The target was a DP-EP family protein from Lacimicrobium.

Target sequence: MTDTPQIEFKVTVDISVTPPVFTIYNQQGHIDNNPINVTENNTRIIYRLKDNNDGLKFIAPEVSDDPHGDITPSISEDGQTLTITDSDADNETICVRLVVIQANSPDTHYVSQDPQIRNRPPA

Starting nanobody, numbered sequentially along the chain: QVQLAESGGGLVQPGGSLRLSCSASGGNFRYYIMGWYRQAPGKQRELVASIYDFGGSLTNYADSVKGRFTISRDNVEKRVYLEMNNLKPEDTAVYYCNARRVFTSYWGQGTQVTVSS

Predicted structure:
Amino acid sequence: MTDTPQIEFKVTVDISVTPPVFTIYNQQGHIDNNPINVTENNTRIIYRLKDNNDGLKFIAPEVSDDPHGDITPSISEDGQTLTITDSDADNETICVRLVVIQANSPDTHYVSQDPQIRNRPPA
Amino acid sequence: QVQLAESGGGLVQPGGSLRLSCSASGGNFRYYIMGWYRQAPGKQRELVASIYDFGGSLTNYADSVKGRFTISRDNVEKRVYLEMNNLKPEDTAVYYCNARRVFTSYWGQGTQVTVSS
Repeated sequence: MTDTPQIEFKVTVDISVTPPVFTIYNQQGHIDNNPINVTENNTRIIYRLKDNNDGLKFIAPEVSDDPHGDITPSISEDGQTLTITDSDADNETICVRLVVIQANSPDTHYVSQDPQIRNRPPA
Repeated sequence: QVQLAESGGGLVQPGGSLRLSCSASGGNFRYYIMGWYRQAPGKQRELVASIYDFGGSLTNYADSVKGRFTISRDNVEKRVYLEMNNLKPEDTAVYYCNARRVFTSYWGQGTQVTVSS
């Protein structure tokens, strides 16, 4: 099996404010809310909820500008891990926004305001 | 675009049972939170049940229907079901299928359920 490129992040979501605040932490624990530039095919981008005292779970992210279907999400059974596979890094800009809900309140979606993934062709 | 069509409504006596079905076309059905809502005359539309199973399974029910109604979905056939048991006159309403994402919400045309002796 060939190793697939992976990028891991932790996510906190503050739903006590409107609009909710998503904070993305890189593997070093530093805040990094900038969109990810993906340059390798089949990159796996992993988001794990942390400090989740509000019963939040990931649901399918909002994907726009993905005409070729390059973005494939999957969500762990406990809803705490979202994995996004980007099969073609040479596509045009694809916007992926994270979405969470509270398990006991499905009518309210909490959506990240900024896109989390952008594909860029290599220079 | 998602198109939704409900069926299975009708007239039933108190204590009876009905099974509503909703067929969906278009879109990535698995990504939607699917739901049943109802609206009685003179009242606002209210959530009855919702289901989301991309990843782990999540279901929610209005307190008034817990233990009596069961929501389920078939992602292969793109259908959502509402099994309604021990029906009461208070359950009389038009029942609507809903498919929801963050920025989009699609509704069926509704099916009438009437619980009357």

All structures and outcomes here were computed, and none was measured in an experiment.

The first variant carried R101Y in the binder's CDR3 and ranked about level with the starting design. Arg101 had formed a salt bridge with the target's Glu62 and a hydrogen bond to the backbone of Pro61. Tyr101 gave up the salt bridge but lay against Ile59, Ala60 and Glu62 and hydrogen-bonded to the backbone from Ala60 to Glu62. Nearby, the binder's Val102 and Phe103 lost their packing with Glu62, and Val102 also came away from the target's His109. Gains and losses apparently cancelled, and the starting design remained the incumbent.

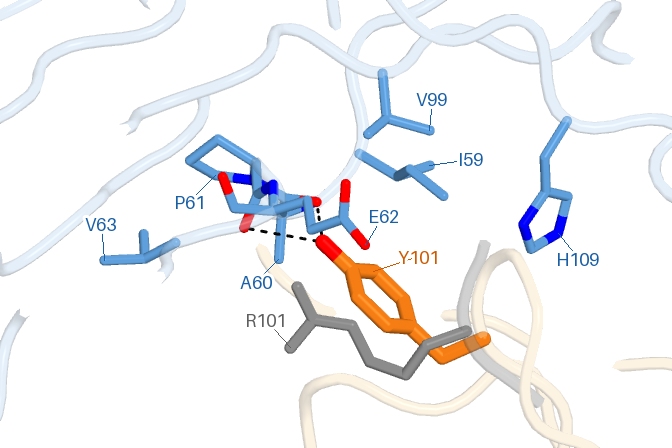
R101Y near the target's Ile59, Ala60, Pro61 and Glu62, with the old side chain in gray, the new one in orange and target residues in blue. Here and below, any dashes link polar atoms that lie close in one sampled model; only those that persist from model to model count as bonds in the text.

I33S in CDR1, combined with R101E, ranked far lower. The binder's Ile33 had rested against the target's His109, and Arg101 had paired with Glu62. The variant could not be placed reliably on the target, so its new contacts were unknown. Serine offers much less nonpolar surface than isoleucine, and glutamate would put a negative charge beside Glu62. Either could have done the harm.

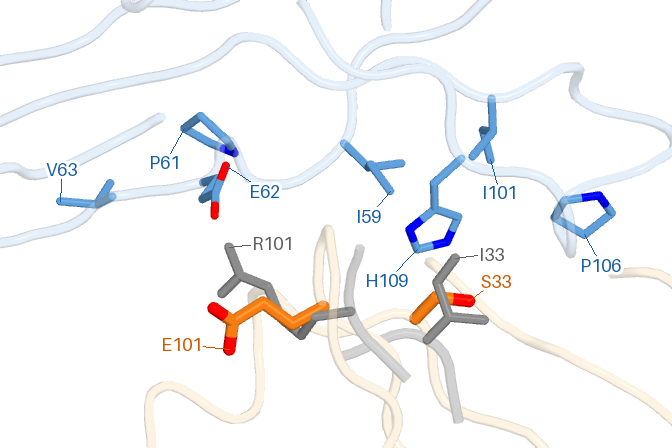
I33S and R101E with the target's Ile59, Pro61, Glu62 and His109.

A variant pairing Y52Q in CDR2 with F103I in CDR3 was predicted to bind much worse. The binder's Tyr52 had covered the target's Ile59 and hydrogen-bonded to the backbone of Ala60, while Phe103 had leaned on Glu62. No trustworthy complex emerged. Both swaps removed a broad aromatic surface, but their effects could not be separated.

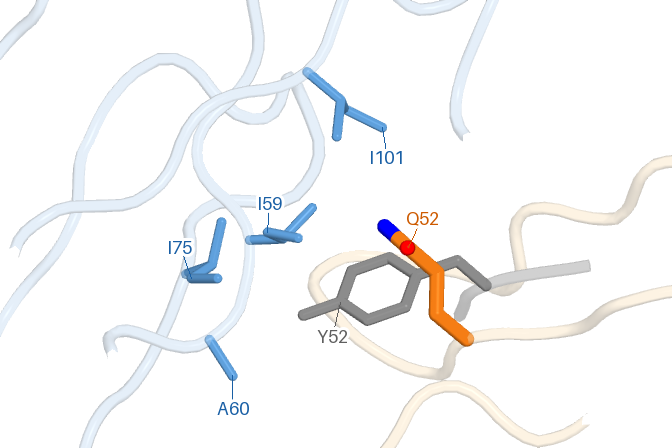
Y52Q among the target's Ile59, Ala60, Ile75 and Ile101.

With R101M alone, the design ranked far worse, and its position on the target was uncertain. Methionine is long and flexible like arginine, but it can supply neither the salt bridge to the target's Glu62 nor the hydrogen bond to the Pro61 backbone. Since tyrosine had been tolerated, the position seemed to need a side chain able to donate a hydrogen bond to this stretch of the target, with positive charge optional.

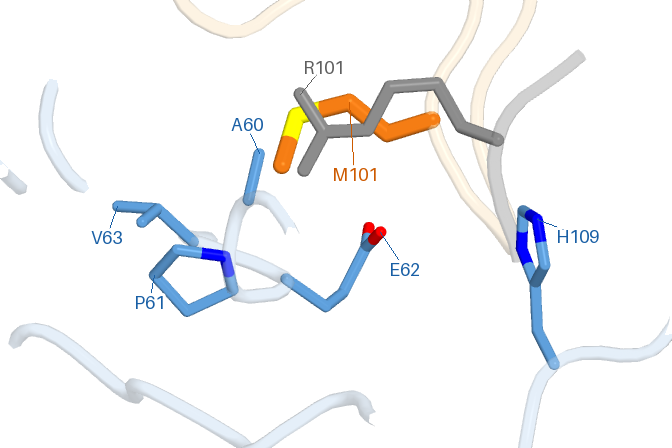
R101M beside the target's Ala60, Pro61 and Glu62.

The CDR2 swap G55D ranked far below the incumbent. The binder's Gly55 had only grazed the target's Ile75, Ser76 and Glu77, and the variant gave no dependable structure of the complex. Aspartate may have been crowded there or repelled by Glu77. The loop may also have relied on a backbone shape that glycine adopts more easily than other residues.

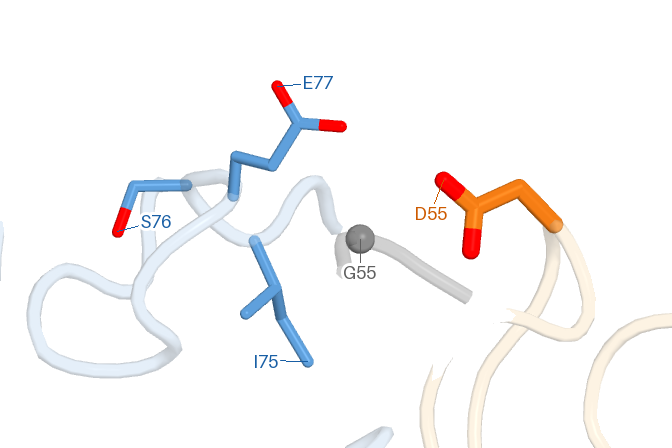
G55D laid onto the earlier design's pose, next to the target's Ile75, Ser76 and Glu77.

I33G was predicted to bind far worse. It removed the binder side chain that had met the target's His109, and the model no longer settled on a clear binding mode. That modest contact may have understated the role of Ile33, which could also have braced the neighboring binder loops. In hindsight, I33S might have been enough to sink the earlier double swap.

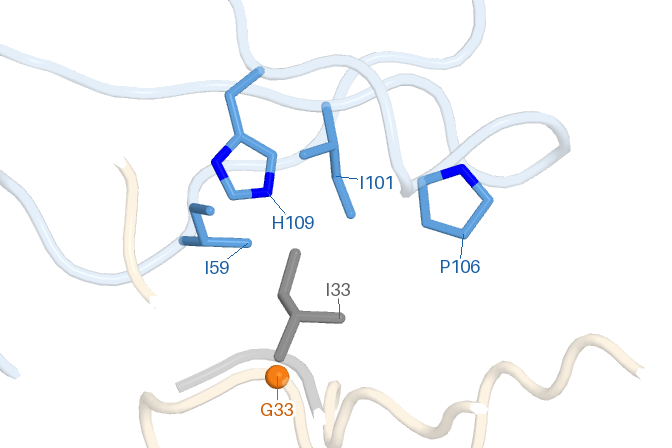
I33G with the target's Ile59, Ile101, Pro106 and His109.

G55E and G56A together ranked much lower. In the incumbent, both CDR2 glycines skimmed the target's Ser76 and Glu77, and Gly55 also approached Ile75. The variant's placement was too doubtful to yield new contacts. An acid at binder position 55 again accompanied a large drop, but this pair could not show what the alanine contributed.

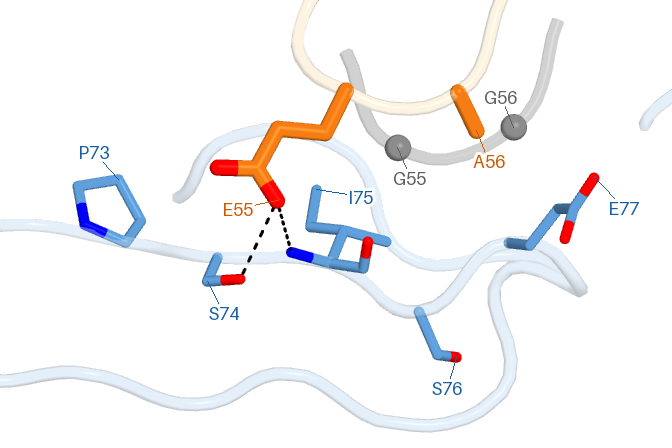
G55E and G56A alongside the target's Ile75, Ser76 and Glu77.

F54Y, which added just a hydroxyl to a CDR2 ring, ranked far worse. The binder's Phe54 had nestled against the target's Ala60 and the strand formed by Pro73, Ser74 and Ile75. With tyrosine, no credible docking was found. A plausible reading was that this largely nonpolar patch had neither room nor a hydrogen-bonding partner for the hydroxyl.

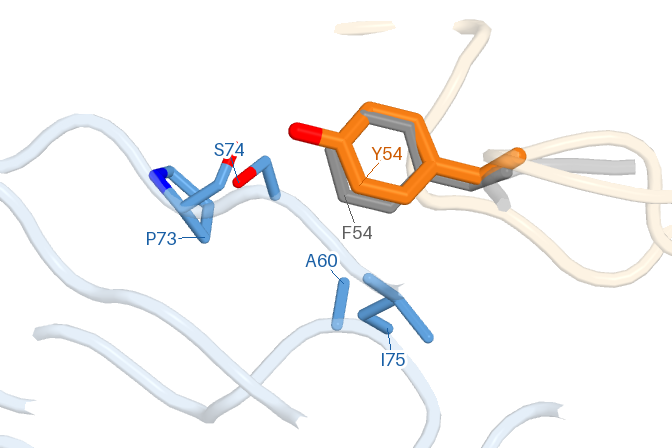
F54Y overlaid on the earlier design's pose, with the target's Ala60, Pro73, Ser74 and Ile75.

The variant with S50I, at the start of CDR2, was predicted to bind much worse and could not be positioned with confidence. The binder's Ser50 had made only a glancing contact with the target's Pro106. Isoleucine might have been expected to suit a proline neighbor, but its branched bulk probably took up space that the target loop needed.

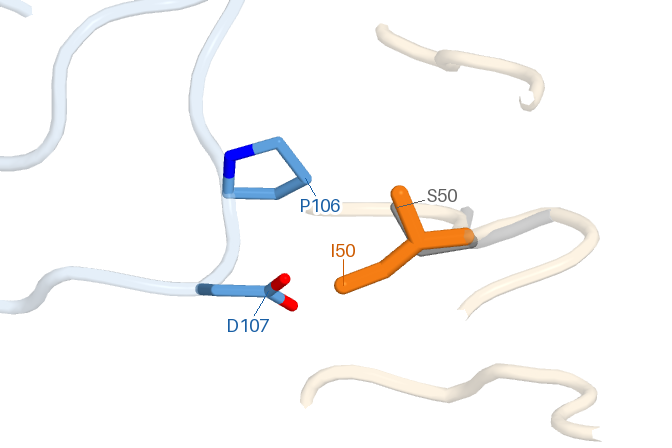
S50I laid onto the earlier design's pose, facing the target's Pro106 and Asp107.

F54S also ranked far lower, leaving the arrangement of the complex unresolved. Serine is too small and polar to replace the binder's phenyl ring against the target's Ala60, Pro73, Ser74 and Ile75. Taken with F54Y, this suggested a patch that needed filling with a nonpolar group of closely matched size.

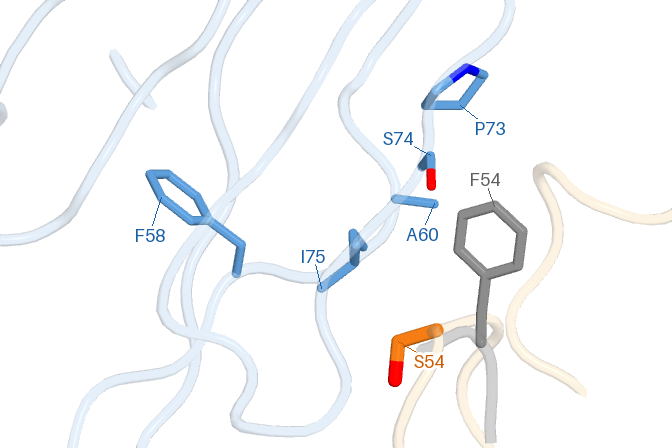
F54S with the target's Phe58, Ala60, Pro73, Ser74 and Ile75.

The CDR3 swaps R100K and V102T together ranked higher, and this variant became the incumbent. The binder's Arg100 had formed a salt bridge with the target's Asp107 and hydrogen bonds to His109 and the Pro106 backbone, whereas Lys100 simply lay against Asp107 in this model. Val102 had touched the target's Glu62, Val99, His109 and Val111, with its backbone hydrogen-bonded to Glu62. Thr102 lost the His109 contact, kept the rest of the packing and bonded to Glu62 through its side chain. The binder's Phe103 also reached Val111.

Threonine has roughly valine's shape plus a hydroxyl, which could suit a spot where an acid borders nonpolar residues. This variant alone could not assign the gain to either swap.

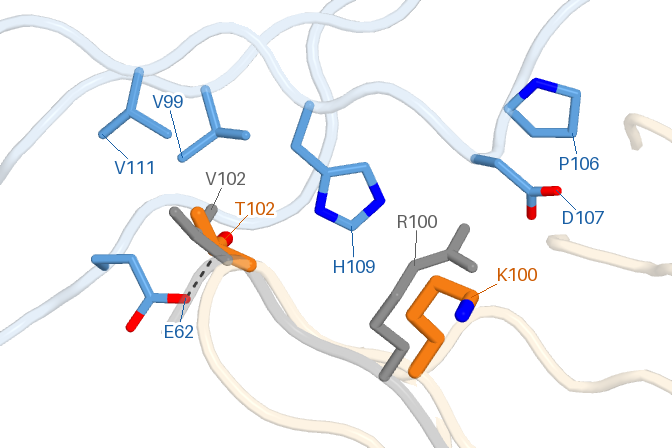
R100K and V102T with the target's Glu62, Val99, Pro106, Asp107, His109 and Val111.

Y31L in CDR1 ranked worse than the new incumbent. The binder's Tyr31 had spanned the target's Ala60 and Pro73, while Leu31 reached only Ala60. Elsewhere, Thr102 gained a hydrogen bond to the target's His109 and lost touch with Val99. Aromatic rings stack well against proline, so losing Pro73 was a likely cause of the decline.

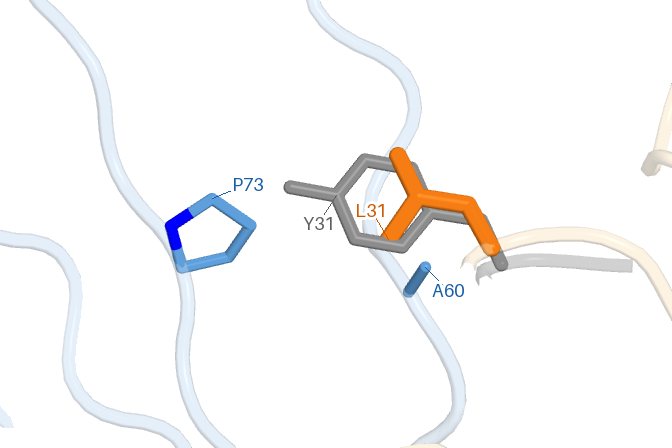
Y31L beside the target's Ala60 and Pro73.

G56A, this time without a swap at position 55, was predicted to bind better and was carried forward. The binder's Gly56 had brushed the target's Ser76 and Glu77. Ala56 also came near Lys57, Ile75 and Gly79, though all these contacts remained faint, and the binder's Leu58 gained packing against the target's Ile101. The methyl group may have begun to fill a gap or steadied the loop. The result pointed to G55E as the trouble in the earlier pair, although CDR3 had changed since then.

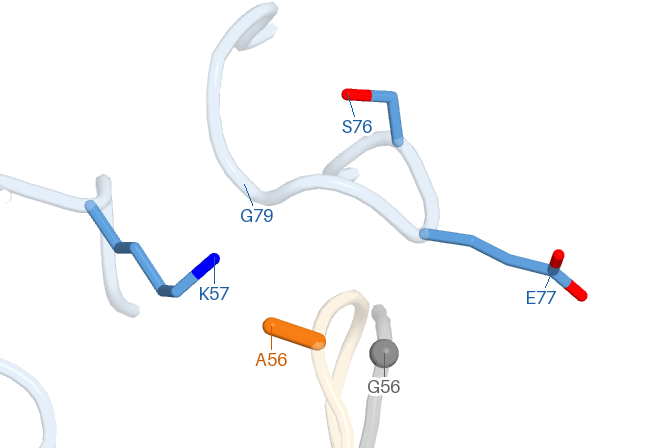
G56A near the target's Lys57, Ser76, Glu77 and Gly79.

G55D, retried on the incumbent with Ala56, again ranked far lower. The binder's Gly55 still sat at the fringe of the target's Ile75, Ser76 and Glu77, and aspartate again left the docking uncertain. The drop had now appeared in two backgrounds, but because only acids had been tried here, charge could not be distinguished from size or backbone strain.

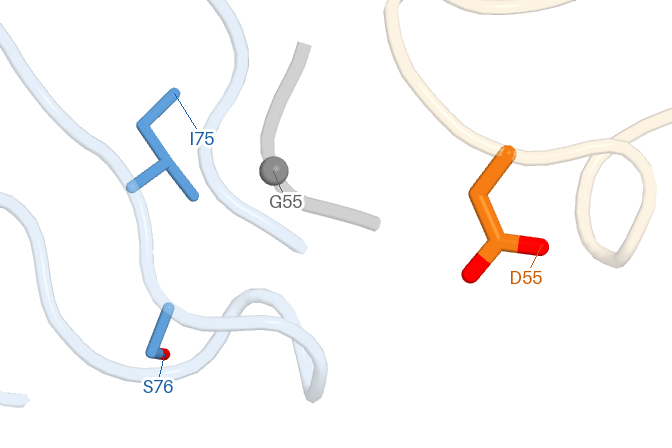
G55D superimposed on the earlier design's pose, with the target's Ile75 and Ser76.

The reversion K100R ranked about the same, so lysine stayed. In the incumbent's model, the binder's Lys100 now formed a salt bridge with the target's Asp107 and touched both it and His109. Arg100 kept the interactions with Asp107 but not His109. Meanwhile, the binder's Thr102 gained packing and a hydrogen bond with His109 and left Val99, and Arg101 lost some packing with Glu62. Either basic residue appeared to serve Asp107, which suggested that V102T had supplied the earlier gain.

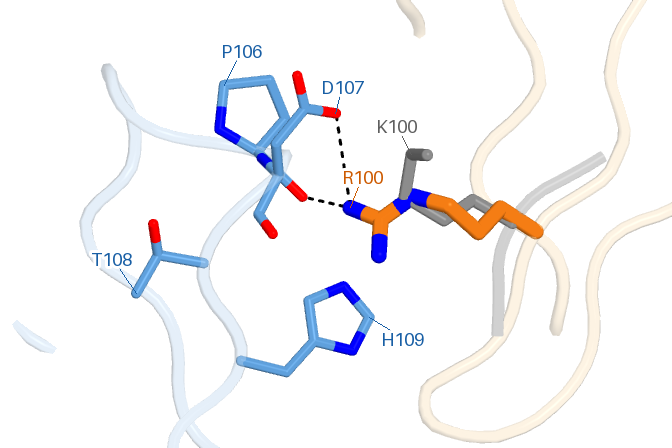
K100R next to the target's Pro106, Asp107, Thr108 and His109.

A56P ranked better and took over as the incumbent. Where the binder's Ala56 had only skimmed the surface, Pro56 sat firmly against the target's Lys57, Ile75 and Gly79. The binder's Arg101 lost packing with Glu62 but retained the salt bridge. The steps from glycine to alanine to proline each added nonpolar surface and restricted the backbone, so better filling, a stiffer CDR2 or both could explain the trend.

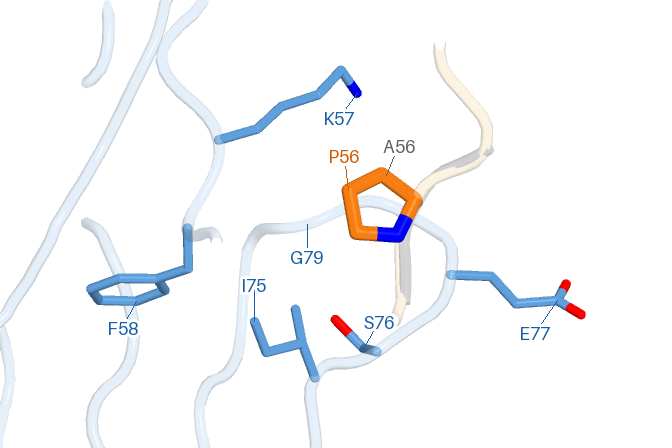
A56P among the target's Lys57, Phe58, Ile75 and Gly79.

S50R was predicted to bind far worse. The binder's Ser50 had lain just within reach of the target's Pro106, and with arginine no reliable complex was obtained. A positive charge might have complemented nearby Asp107, yet both a nonpolar and a charged enlargement had now ranked far lower, making lack of room the simplest inference.

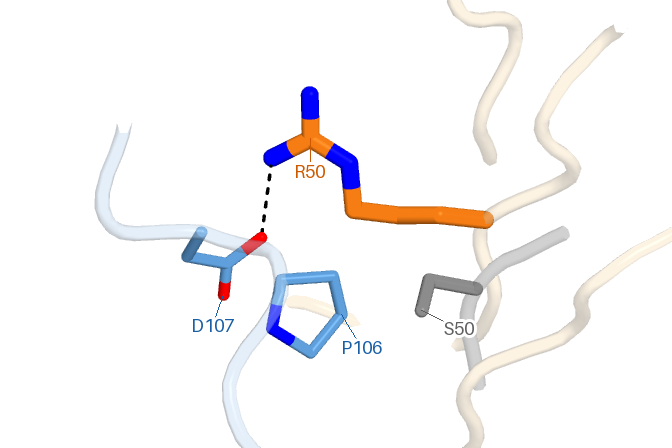
S50R laid onto the earlier design's pose, near the target's Pro106 and Asp107.

The best design overall carried G56P, R100K and V102T. It ranked far higher than the starting nanobody, and its interface was predicted with confidence.

Final sequence: QVQLAESGGGLVQPGGSLRLSCSASGGNFRYYIMGWYRQAPGKQRELVASIYDFGPSLTNYADSVKGRFTISRDNVEKRVYLEMNNLKPEDTAVYYCNAKRTFTSYWGQGTQVTVSS

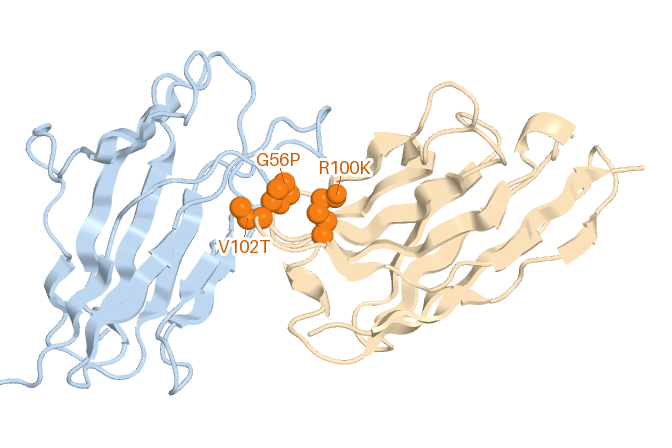
The whole final complex, with the target in pale blue, the binder in pale orange and the side chains that differ from the start as orange spheres.

The predictions favored a binder that covered the target's nonpolar patches closely. Phenylalanine at binder position 54 suited Ala60 and the strand from Pro73 to Ile75, tyrosine at 31 reached both Ala60 and Pro73, and isoleucine at 33 met His109. Compact, rigid proline at 56 did best against Lys57, Ile75 and Gly79. The binder's Tyr52, Phe103, Tyr37, Leu58 and Asn60 also contributed contacts, but none was tested alone.

At the target's acids, the predictions favored polar partners from CDR3. Lysine or arginine at binder position 100 paired with Asp107. Near Glu62, position 101 accepted a hydrogen-bond donor, either arginine or tyrosine, and threonine at 102 could bond to the acid while touching Val99 and Val111. The predictions argued against bulk at binder position 50, acids in place of Gly55, tyrosine or serine at 54, leucine at 31, glycine at 33 and methionine at 101. Light contact was no sign of spare room, since binder positions 50, 55 and 56 all began with little contact and only 56 ranked higher when enlarged.